# Tuning an antibody Fv against an N-acetyltransferase domain-containing protein

The target was an N-acetyltransferase domain-containing protein.

Target sequence: MLDKSIPYKEVWMKRPLHLPVSKQSLPSGFSFQFYQIGDEKAWGEIESSVLEFEDQNEAAAYFQRTFAPYPEKLAQQMLFVVAPNGEKIATCTAWQKQIHAQNYPLFHWLAVKPEYQGLGVAKALVAHTLMLFQTLMKEEPTVYLHTQTWSHDAISLYEKYDFSLMSHNLNGTVNDDYPTVVQILNKLKT

Starting Fv, numbered sequentially along each chain: VH: QVQLVQSGAEVKKPGASVKVSCKGSGYRFRFYDMHWVRQAPGQRLEWIGEIDPYLKLARYNQKFKGRVTLTVDISASTAYMELSSLRSEDTAVYYCARIGEYHGAMGIWGQGTLVTVSS VL: DVVMTQSPLSLPVTPGEPASISCRSSQSVLNSYGKNLLNWYLQKPGQSPQLLIYGASNRASGVPDRFSGSGSGTDFTLKISRVEAEDVGVYYCMQSLEVPHTFGQGTKVEIK

Predicted structure:
Amino acid sequence: MLDKSIPYKEVWMKRPLHLPVSKQSLPSGFSFQFYQIGDEKAWGEIESSVLEFEDQNEAAAYFQRTFAPYPEKLAQQMLFVVAPNGEKIATCTAWQKQIHAQNYPLFHWLAVKPEYQGLGVAKALVAHTLMLFQTLMKEEPTVYLHTQTWSHDAISLYEKYDFSLMSHNLNGTVNDDYPTVVQILNKLKT
Amino acid sequence: QVQLVQSGAEVKKPGASVKVSCKGSGYRFRFYDMHWVRQAPGQRLEWIGEIDPYLKLARYNQKFKGRVTLTVDISASTAYMELSSLRSEDTAVYYCARIGEYHGAMGIWGQGTLVTVSS
Amino acid sequence: DVVMTQSPLSLPVTPGEPASISCRSSQSVLNSYGKNLLNWYLQKPGQSPQLLIYGASNRASGVPDRFSGSGSGTDFTLKISRVEAEDVGVYYCMQSLEVPHTFGQGTKVEIK
């Protein structure tokens, strides 16, 4: 859930890809499922439910531009969590970006529907997604993520899974927001 | 209404740099890739590069190796293209173009910025 | 780089008659999912380019149905079923499969 009551500041984080990941089970009756054709609707519902998009039409358009071109990747790399009633209630994608022949593993689009938060689903999804990187991209040294301070609850979770703040953007330039990000996050911990 | 509005025409000397701005409005800036394309007088369109404004990750045409830098300012909904070490053959109209409904298709175009490089 | 070759480079037309523009790529622009990453643009005199066709055959929003695209792999065609005076300008094909994305030379369409 986005906390829009604080300043919006850009955050990059990184993690050693091969650092061991603590196992974390889903709650009883929940299961993991990779993307299947038609799941773009569920993806849009989940991401809209945490206020990443204004509505499901915006989410669907984004999915069509960004993910729909890569159905084989989605089937292997986009995870959902399925509740006991069969509803897809959380997602995260073990993604990647290529820049000038350099590959950047990208932990991407983590979301859990608000009514299913606080059950350990996000922890299990983070752990499972990190293990997926270790299987699919084992030659890569580092997993990256991009987020912002409105997602500070997620940032705390990422730190527990050995992500650390970066002072630079992925392209090597200084993140001018970094000092303010540190200040904001320290205040929230106290 | 989706619009891209570019900065005004520039006259530069060889060896200088130019930075062209492109302000987007009427849409969520961070969700749409921005492309840059140029057109020298009487010549074909030429792709310069693209940037993902959310991730701030750019890809470039190697023809411009090291001379072009694409950046964004999300809070201002503005993309920038900087071209350094200018040469007379860099004289062109420079366009920004936002991705439309289909990957790689440039559906919305700015008005263009004439950059003239002359000694 | 993928070379895009258009034919003809100049196309004088009579209003009301059909027109056809060919585009050939030096390598296939068909992606692994069966989509042709081939787009057509029109640049009217004094204007910015505008998207006409994406994915080889899909008309962009607001583009009249007299424009149609076809082809696959390396050979593509843009057709105008009945040319109107407002259709004059330079037509470009572009591939977006490989970086750098590349344009054809352009086909200048003008009224006889």

All structures and outcomes here came from computed models of the complex, not from measurements.

## Variant 1

Heavy-chain p.Phe31His/p.His103Asp ranked far worse than the starting design. Phe31, in CDR-H1, had nestled against the target's Phe53, Glu58 and Tyr62, while His103, in CDR-H3, had met target Pro69. Polar histidine may have suited the largely aromatic patch poorly, but the variant had no reliable predicted pose to check.

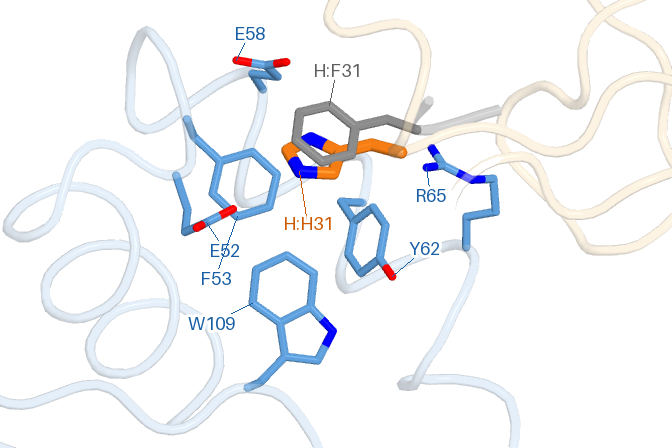
Heavy-chain p.Phe31His (old side chain gray, new orange) beside target Phe53, Glu58 and Tyr62 (blue). Each close-up shows one of several predicted models, with close polar atoms joined by dashes; the text counts only contacts that most of the models share.

## Variant 2

By the model, heavy-chain p.Ala58Gly/p.Glu101Leu was far less likely to bind than the start. Ala58 in CDR-H2 had only grazed target Ile99, and Glu101 in CDR-H3 target Arg65. The antibody could no longer be placed with confidence, which such light contacts did not explain.

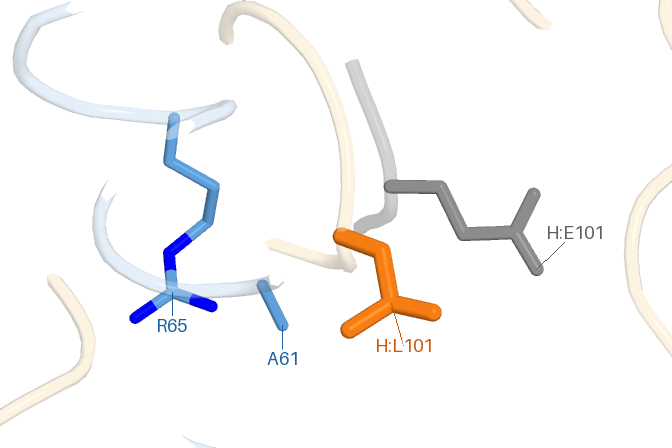
Heavy-chain p.Glu101Leu near target Ala61 and Arg65.

## Variant 3

Heavy-chain p.Asp52Tyr/p.Tyr54Asn with light-chain p.Tyr33Ile ranked far below the start. In CDR-H2, Asp52 had formed a salt bridge with target Lys97, and Tyr54 had brushed target Glu10 and His146. Tyr33, in CDR-L1, had covered the target's Pro69, Tyr70 and Pro71. Losing the charge pair or the aromatic cover could have hurt, though no dependable pose emerged.

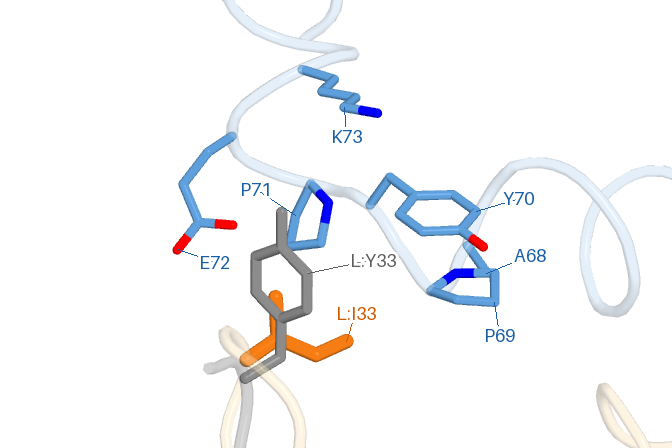
Light-chain p.Tyr33Ile beside target Pro69, Tyr70 and Pro71.

## Variant 4

Heavy-chain p.Tyr54Met/p.Gly100Ala ranked far better than the start and became the current lead. Where tyrosine had skimmed the surface, Met54 settled against target Tyr62 and Trp109, plausible partners for a flexible, nonpolar side chain. Ala100 in CDR-H3, like glycine, hardly reached target Arg65. Heavy-chain Lys56 gained a salt bridge to target Glu10, while heavy-chain Arg30 lost its hydrogen bond to target Tyr8. Neither mutation was tested alone.

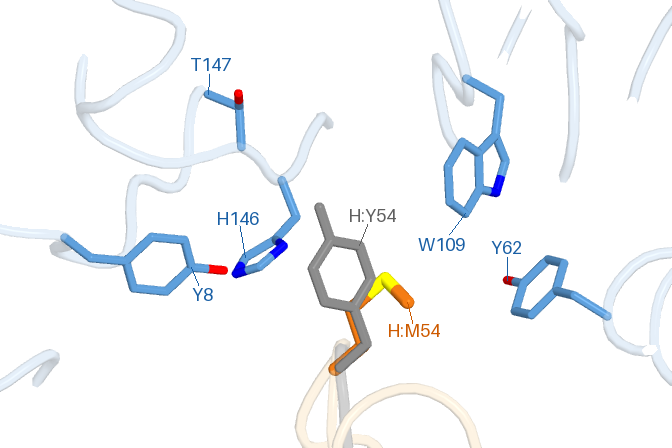
Heavy-chain p.Tyr54Met among target Tyr62, Trp109 and His146.

## Variant 5

Heavy-chain p.Leu55Phe made binding more likely, by the model, and was carried forward. This CDR-H2 residue kept leucine's contacts with target Trp12, Lys97, Leu106 and His146 and added His108. The ring may have fitted well here, but other contacts changed too: heavy-chain Phe31 reached target Trp109, and heavy-chain Glu101 lost a salt bridge to target Arg65.

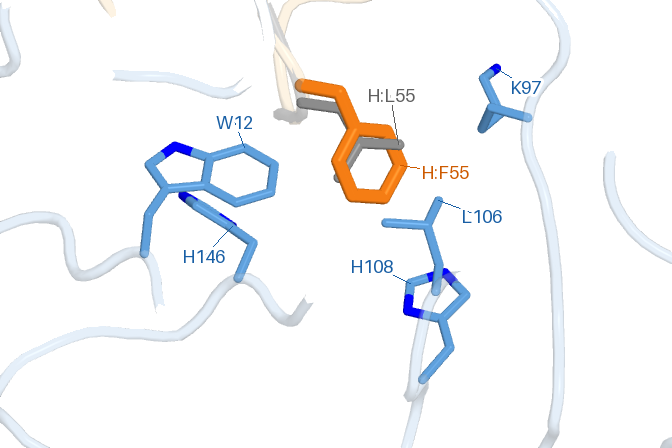
Heavy-chain p.Leu55Phe among target Trp12, Lys97, Leu106, His108 and His146.

## Variant 6

With heavy-chain p.Arg30Met/p.Met54Leu/p.Lys56His, the design ranked far worse than the current lead. Arg30 gave up a salt bridge to target Glu52, and His56 offered target Glu10 a hydrogen bond in place of lysine's salt bridge. Met30 and Leu54 both leaned on target His146, which heavy-chain Phe55 no longer met. Poorer pairing with the target's acidic residues was one plausible cause.

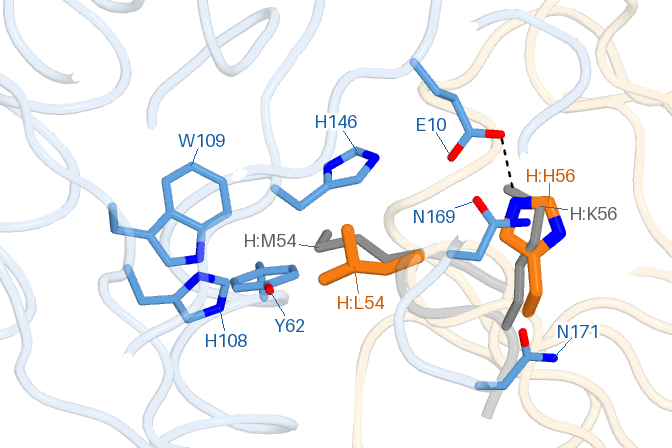
Heavy-chain p.Met54Leu/p.Lys56His near target Glu10, His146 and Asn169.

## Variant 7

On its own, heavy-chain p.His103Asp ranked worse than the current lead. Both side chains only grazed target Arg65, so local contacts explained little. Farther away, heavy-chain Phe55 lost touch with target His108 and His146, and heavy-chain Arg28 came near the like-charged target Lys4, suggesting an indirect cost.

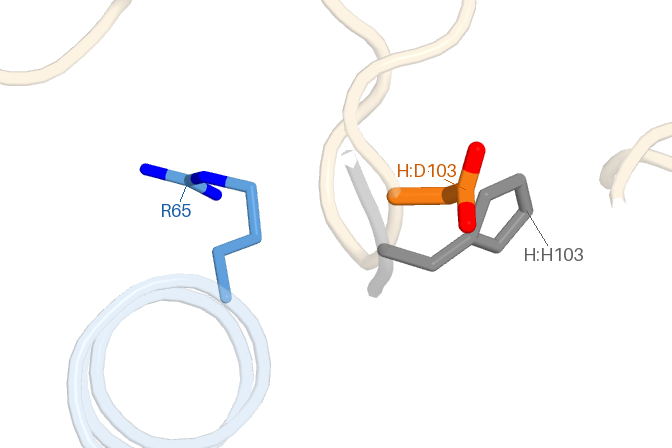
Heavy-chain p.His103Asp beside target Arg65.

## Variant 8

Heavy-chain p.Gly104Asn ranked better and took over as the current lead. Glycine at this CDR-H3 position had made no consistent contact. Asparagine lay against target Arg65 and hydrogen-bonded to its backbone, a good use of a small amide and a likely source of the gain. Light-chain Tyr33 also picked up contact with target Pro69.

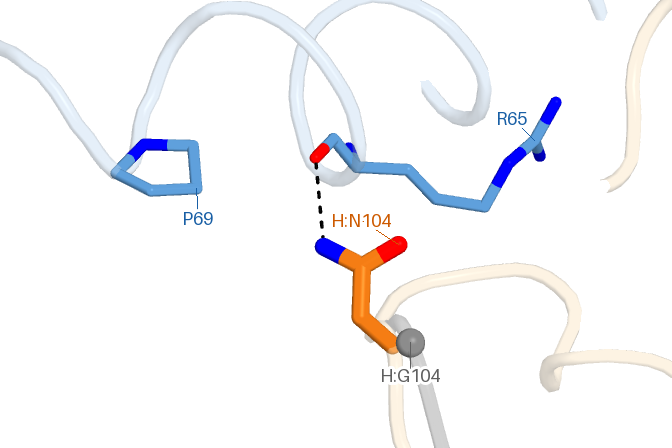
Heavy-chain p.Gly104Asn near target Arg65 and Pro69.

## Variant 9

Heavy-chain p.Ile99Leu left the ranking essentially unchanged and was not kept. Either CDR-H3 side chain rested against target Arg65, suggesting that this contact tolerated a change in branching.

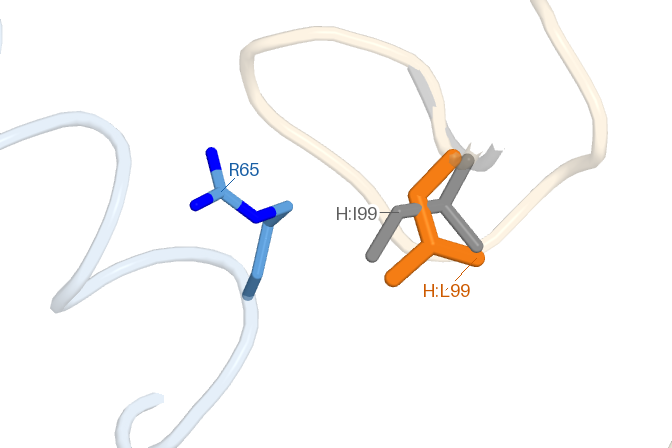
Heavy-chain p.Ile99Leu beside target Arg65.

## Variant 10

Heavy-chain p.Phe55Val ranked about level with the current lead, which stayed in place. Valine kept target Trp12 and Lys97 but lost Leu106, His108 and His146. The ring's wider reach therefore seemed dispensable here, cautioning against a simple bigger-is-better reading of variant 5.

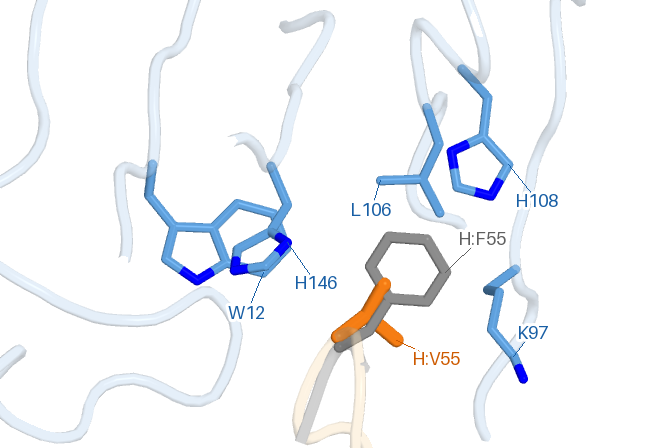
Heavy-chain p.Phe55Val among target Trp12, Lys97, Leu106, His108 and His146.

## Variant 11

Heavy-chain p.Tyr32Trp/p.Tyr102Trp was far less likely to bind than the current lead, by the model. Residue 32 in CDR-H1 left target Arg65 for Phe53, Glu58, Ala61 and Tyr62, while residue 102 in CDR-H3 traded target Ala61 for Arg65. The antibody shifted, and heavy-chain Arg28 lost its salt bridge to target Glu58. The added bulk may not have fitted the earlier arrangement.

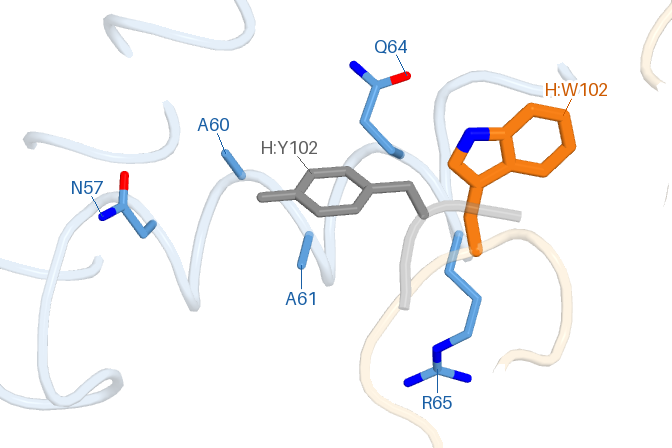
Heavy-chain p.Tyr102Trp near target Ala61, Gln64 and Arg65.

## Variant 12

Heavy-chain p.Met54Glu/p.Ala100Gly/p.Glu101Asp ranked below the current lead. Glu54 exchanged methionine's contact with target Tyr62 for hydrogen bonds to target His146. Positions 100 and 101 met target Arg65 as before, but heavy-chain Asn104 no longer lay against it. The new polar bonds may not have repaid the lost packing, though no single mutation could be blamed.

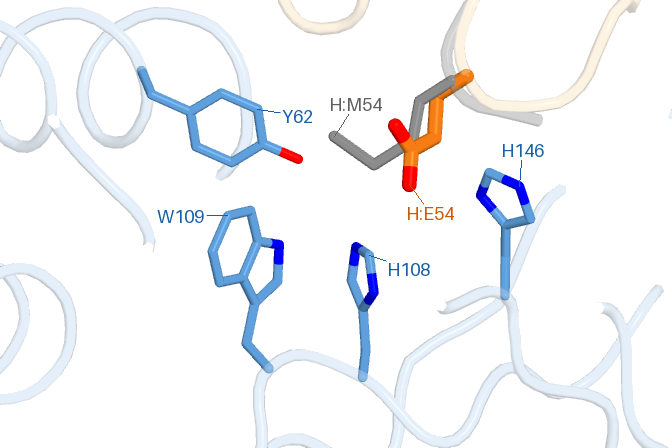
Heavy-chain p.Met54Glu among target Tyr62, Trp109 and His146.

## Variant 13

Heavy-chain p.Phe31Leu/p.Tyr102Phe made little difference to the ranking and was set aside. Leu31 lost target Trp109 but kept Phe53, Glu58, Tyr62 and the backbone hydrogen bond to Arg65. Phe102 kept target Ala61 and lost Gln64. A nonpolar side chain at 31 apparently sufficed without a ring.

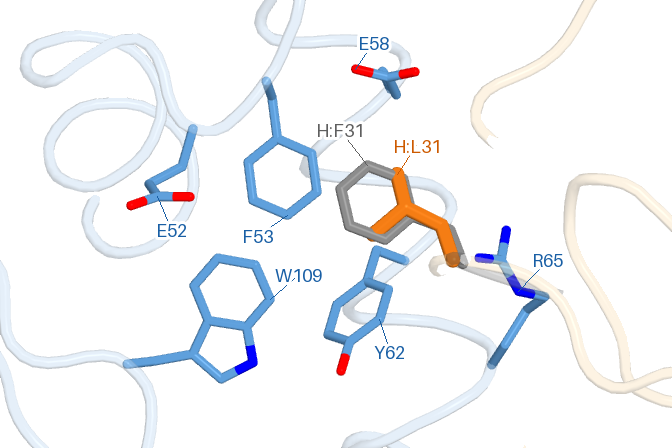
Heavy-chain p.Phe31Leu beside target Phe53, Tyr62 and Trp109.

## Variant 14

Heavy-chain p.Arg28Thr/p.Phe55Leu with light-chain p.Tyr33Asn ranked better, becoming the current lead. Thr28 in CDR-H1 replaced a salt bridge to target Glu58 with a hydrogen bond. Leu55 retained target Trp12, Lys97 and His146. Light-chain Asn33 swapped tyrosine's broad coverage of target Pro69 through Glu72 for a hydrogen bond to Pro69's backbone and contact with Pro71. Compact polar groups may have suited these sites, but the credit belonged to the combination.

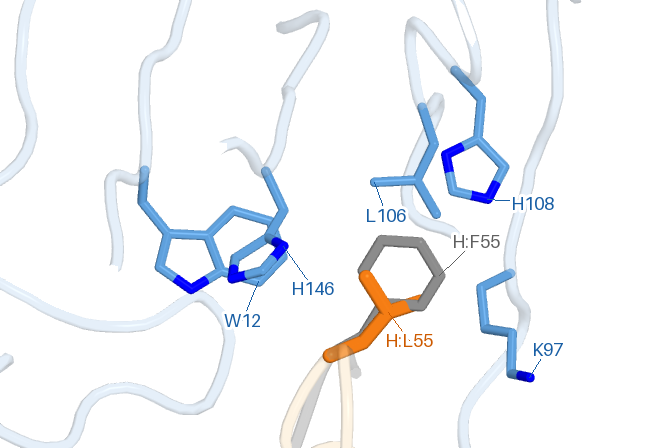
Heavy-chain p.Phe55Leu among target Trp12, Lys97 and His146.

## Variant 15

Combining heavy-chain p.Leu55Phe/p.Glu101Ala with light-chain p.Asn33Tyr made binding less likely than for the current lead, by the model. Phe55 regained target Leu106 and His108, and Ala101 preserved the backbone hydrogen bond to target Arg65. Tyr33 covered target Pro69 through Pro71 without asparagine's hydrogen bond, and heavy-chain Tyr32 lost its own bond to target Arg65. Those polar losses may have outweighed the extra packing.

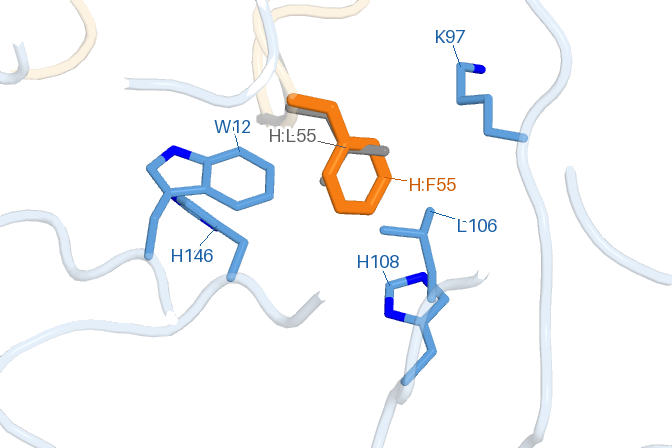
Heavy-chain p.Leu55Phe near target Trp12, Leu106 and His108.

## Variant 16

Light-chain p.Asn33Asp roughly tied with the current lead and was not adopted. Aspartate touched target Pro69 but lacked the backbone hydrogen bond and the Pro71 contact. That bond alone was therefore unlikely to explain variants 14 and 15.

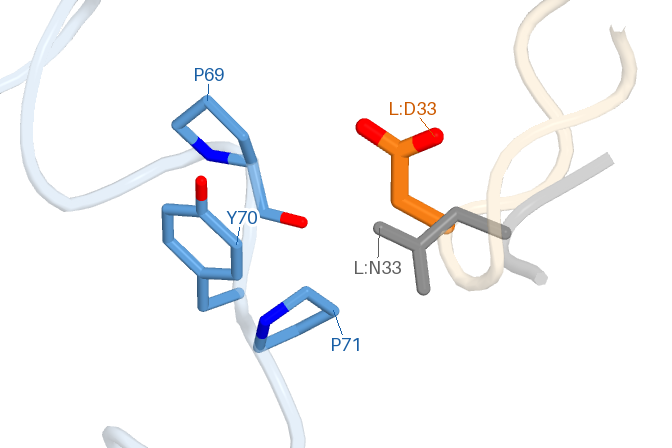
Light-chain p.Asn33Asp beside target Pro69, Tyr70 and Pro71.

## The final design

Variant 14 was the best overall, ranking far better than the start with a confidently predicted interface. It carried heavy-chain p.Arg28Thr/p.Tyr54Met/p.Gly100Ala/p.Gly104Asn and light-chain p.Tyr33Asn, with heavy-chain position 55 back at leucine.

Final sequence: VH: QVQLVQSGAEVKKPGASVKVSCKGSGYTFRFYDMHWVRQAPGQRLEWIGEIDPMLKLARYNQKFKGRVTLTVDISASTAYMELSSLRSEDTAVYYCARIAEYHNAMGIWGQGTLVTVSS VL: DVVMTQSPLSLPVTPGEPASISCRSSQSVLNSNGKNLLNWYLQKPGQSPQLLIYGASNRASGVPDRFSGSGSGTDFTLKISRVEAEDVGVYYCMQSLEVPHTFGQGTKVEIK

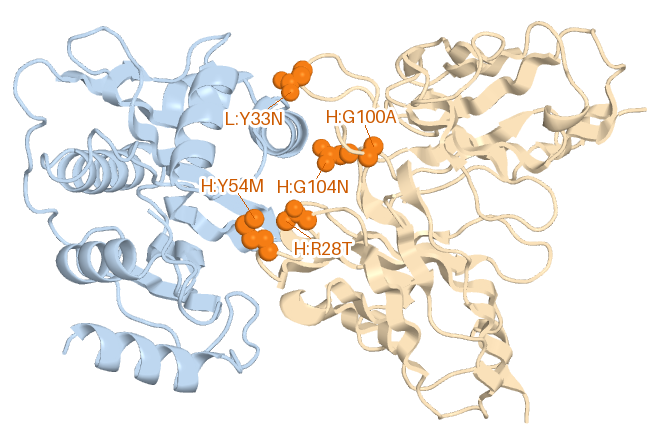
The final complex, with the target pale blue, the binder pale orange and side chains that differ from the start as orange spheres.

## What this target wants

Around the target helix bearing Tyr62 and Arg65, the predictions favored a nonpolar heavy-chain residue 31, with heavy-chain Tyr32, Ile99 or Leu99, and Asn104 meeting the arginine. Heavy-chain Met54 and Ala100 together brought the largest step up.

In CDR-H2, the favored design paired Asp52 with target Lys97 and Lys56 with target Glu10. Position 55 accepted nonpolar side chains of several sizes against target Trp12 and Lys97. Small polar residues served at heavy-chain 28 and light-chain 33, though they arrived in combination.

The predictions disfavored heavy-chain Asp103, along with combinations that removed the CDR-H2 charge pairs, made heavy-chain 31 or 54 strongly polar, or put tryptophan at both heavy-chain 32 and 102. Touching more of the target did not reliably earn a better rank.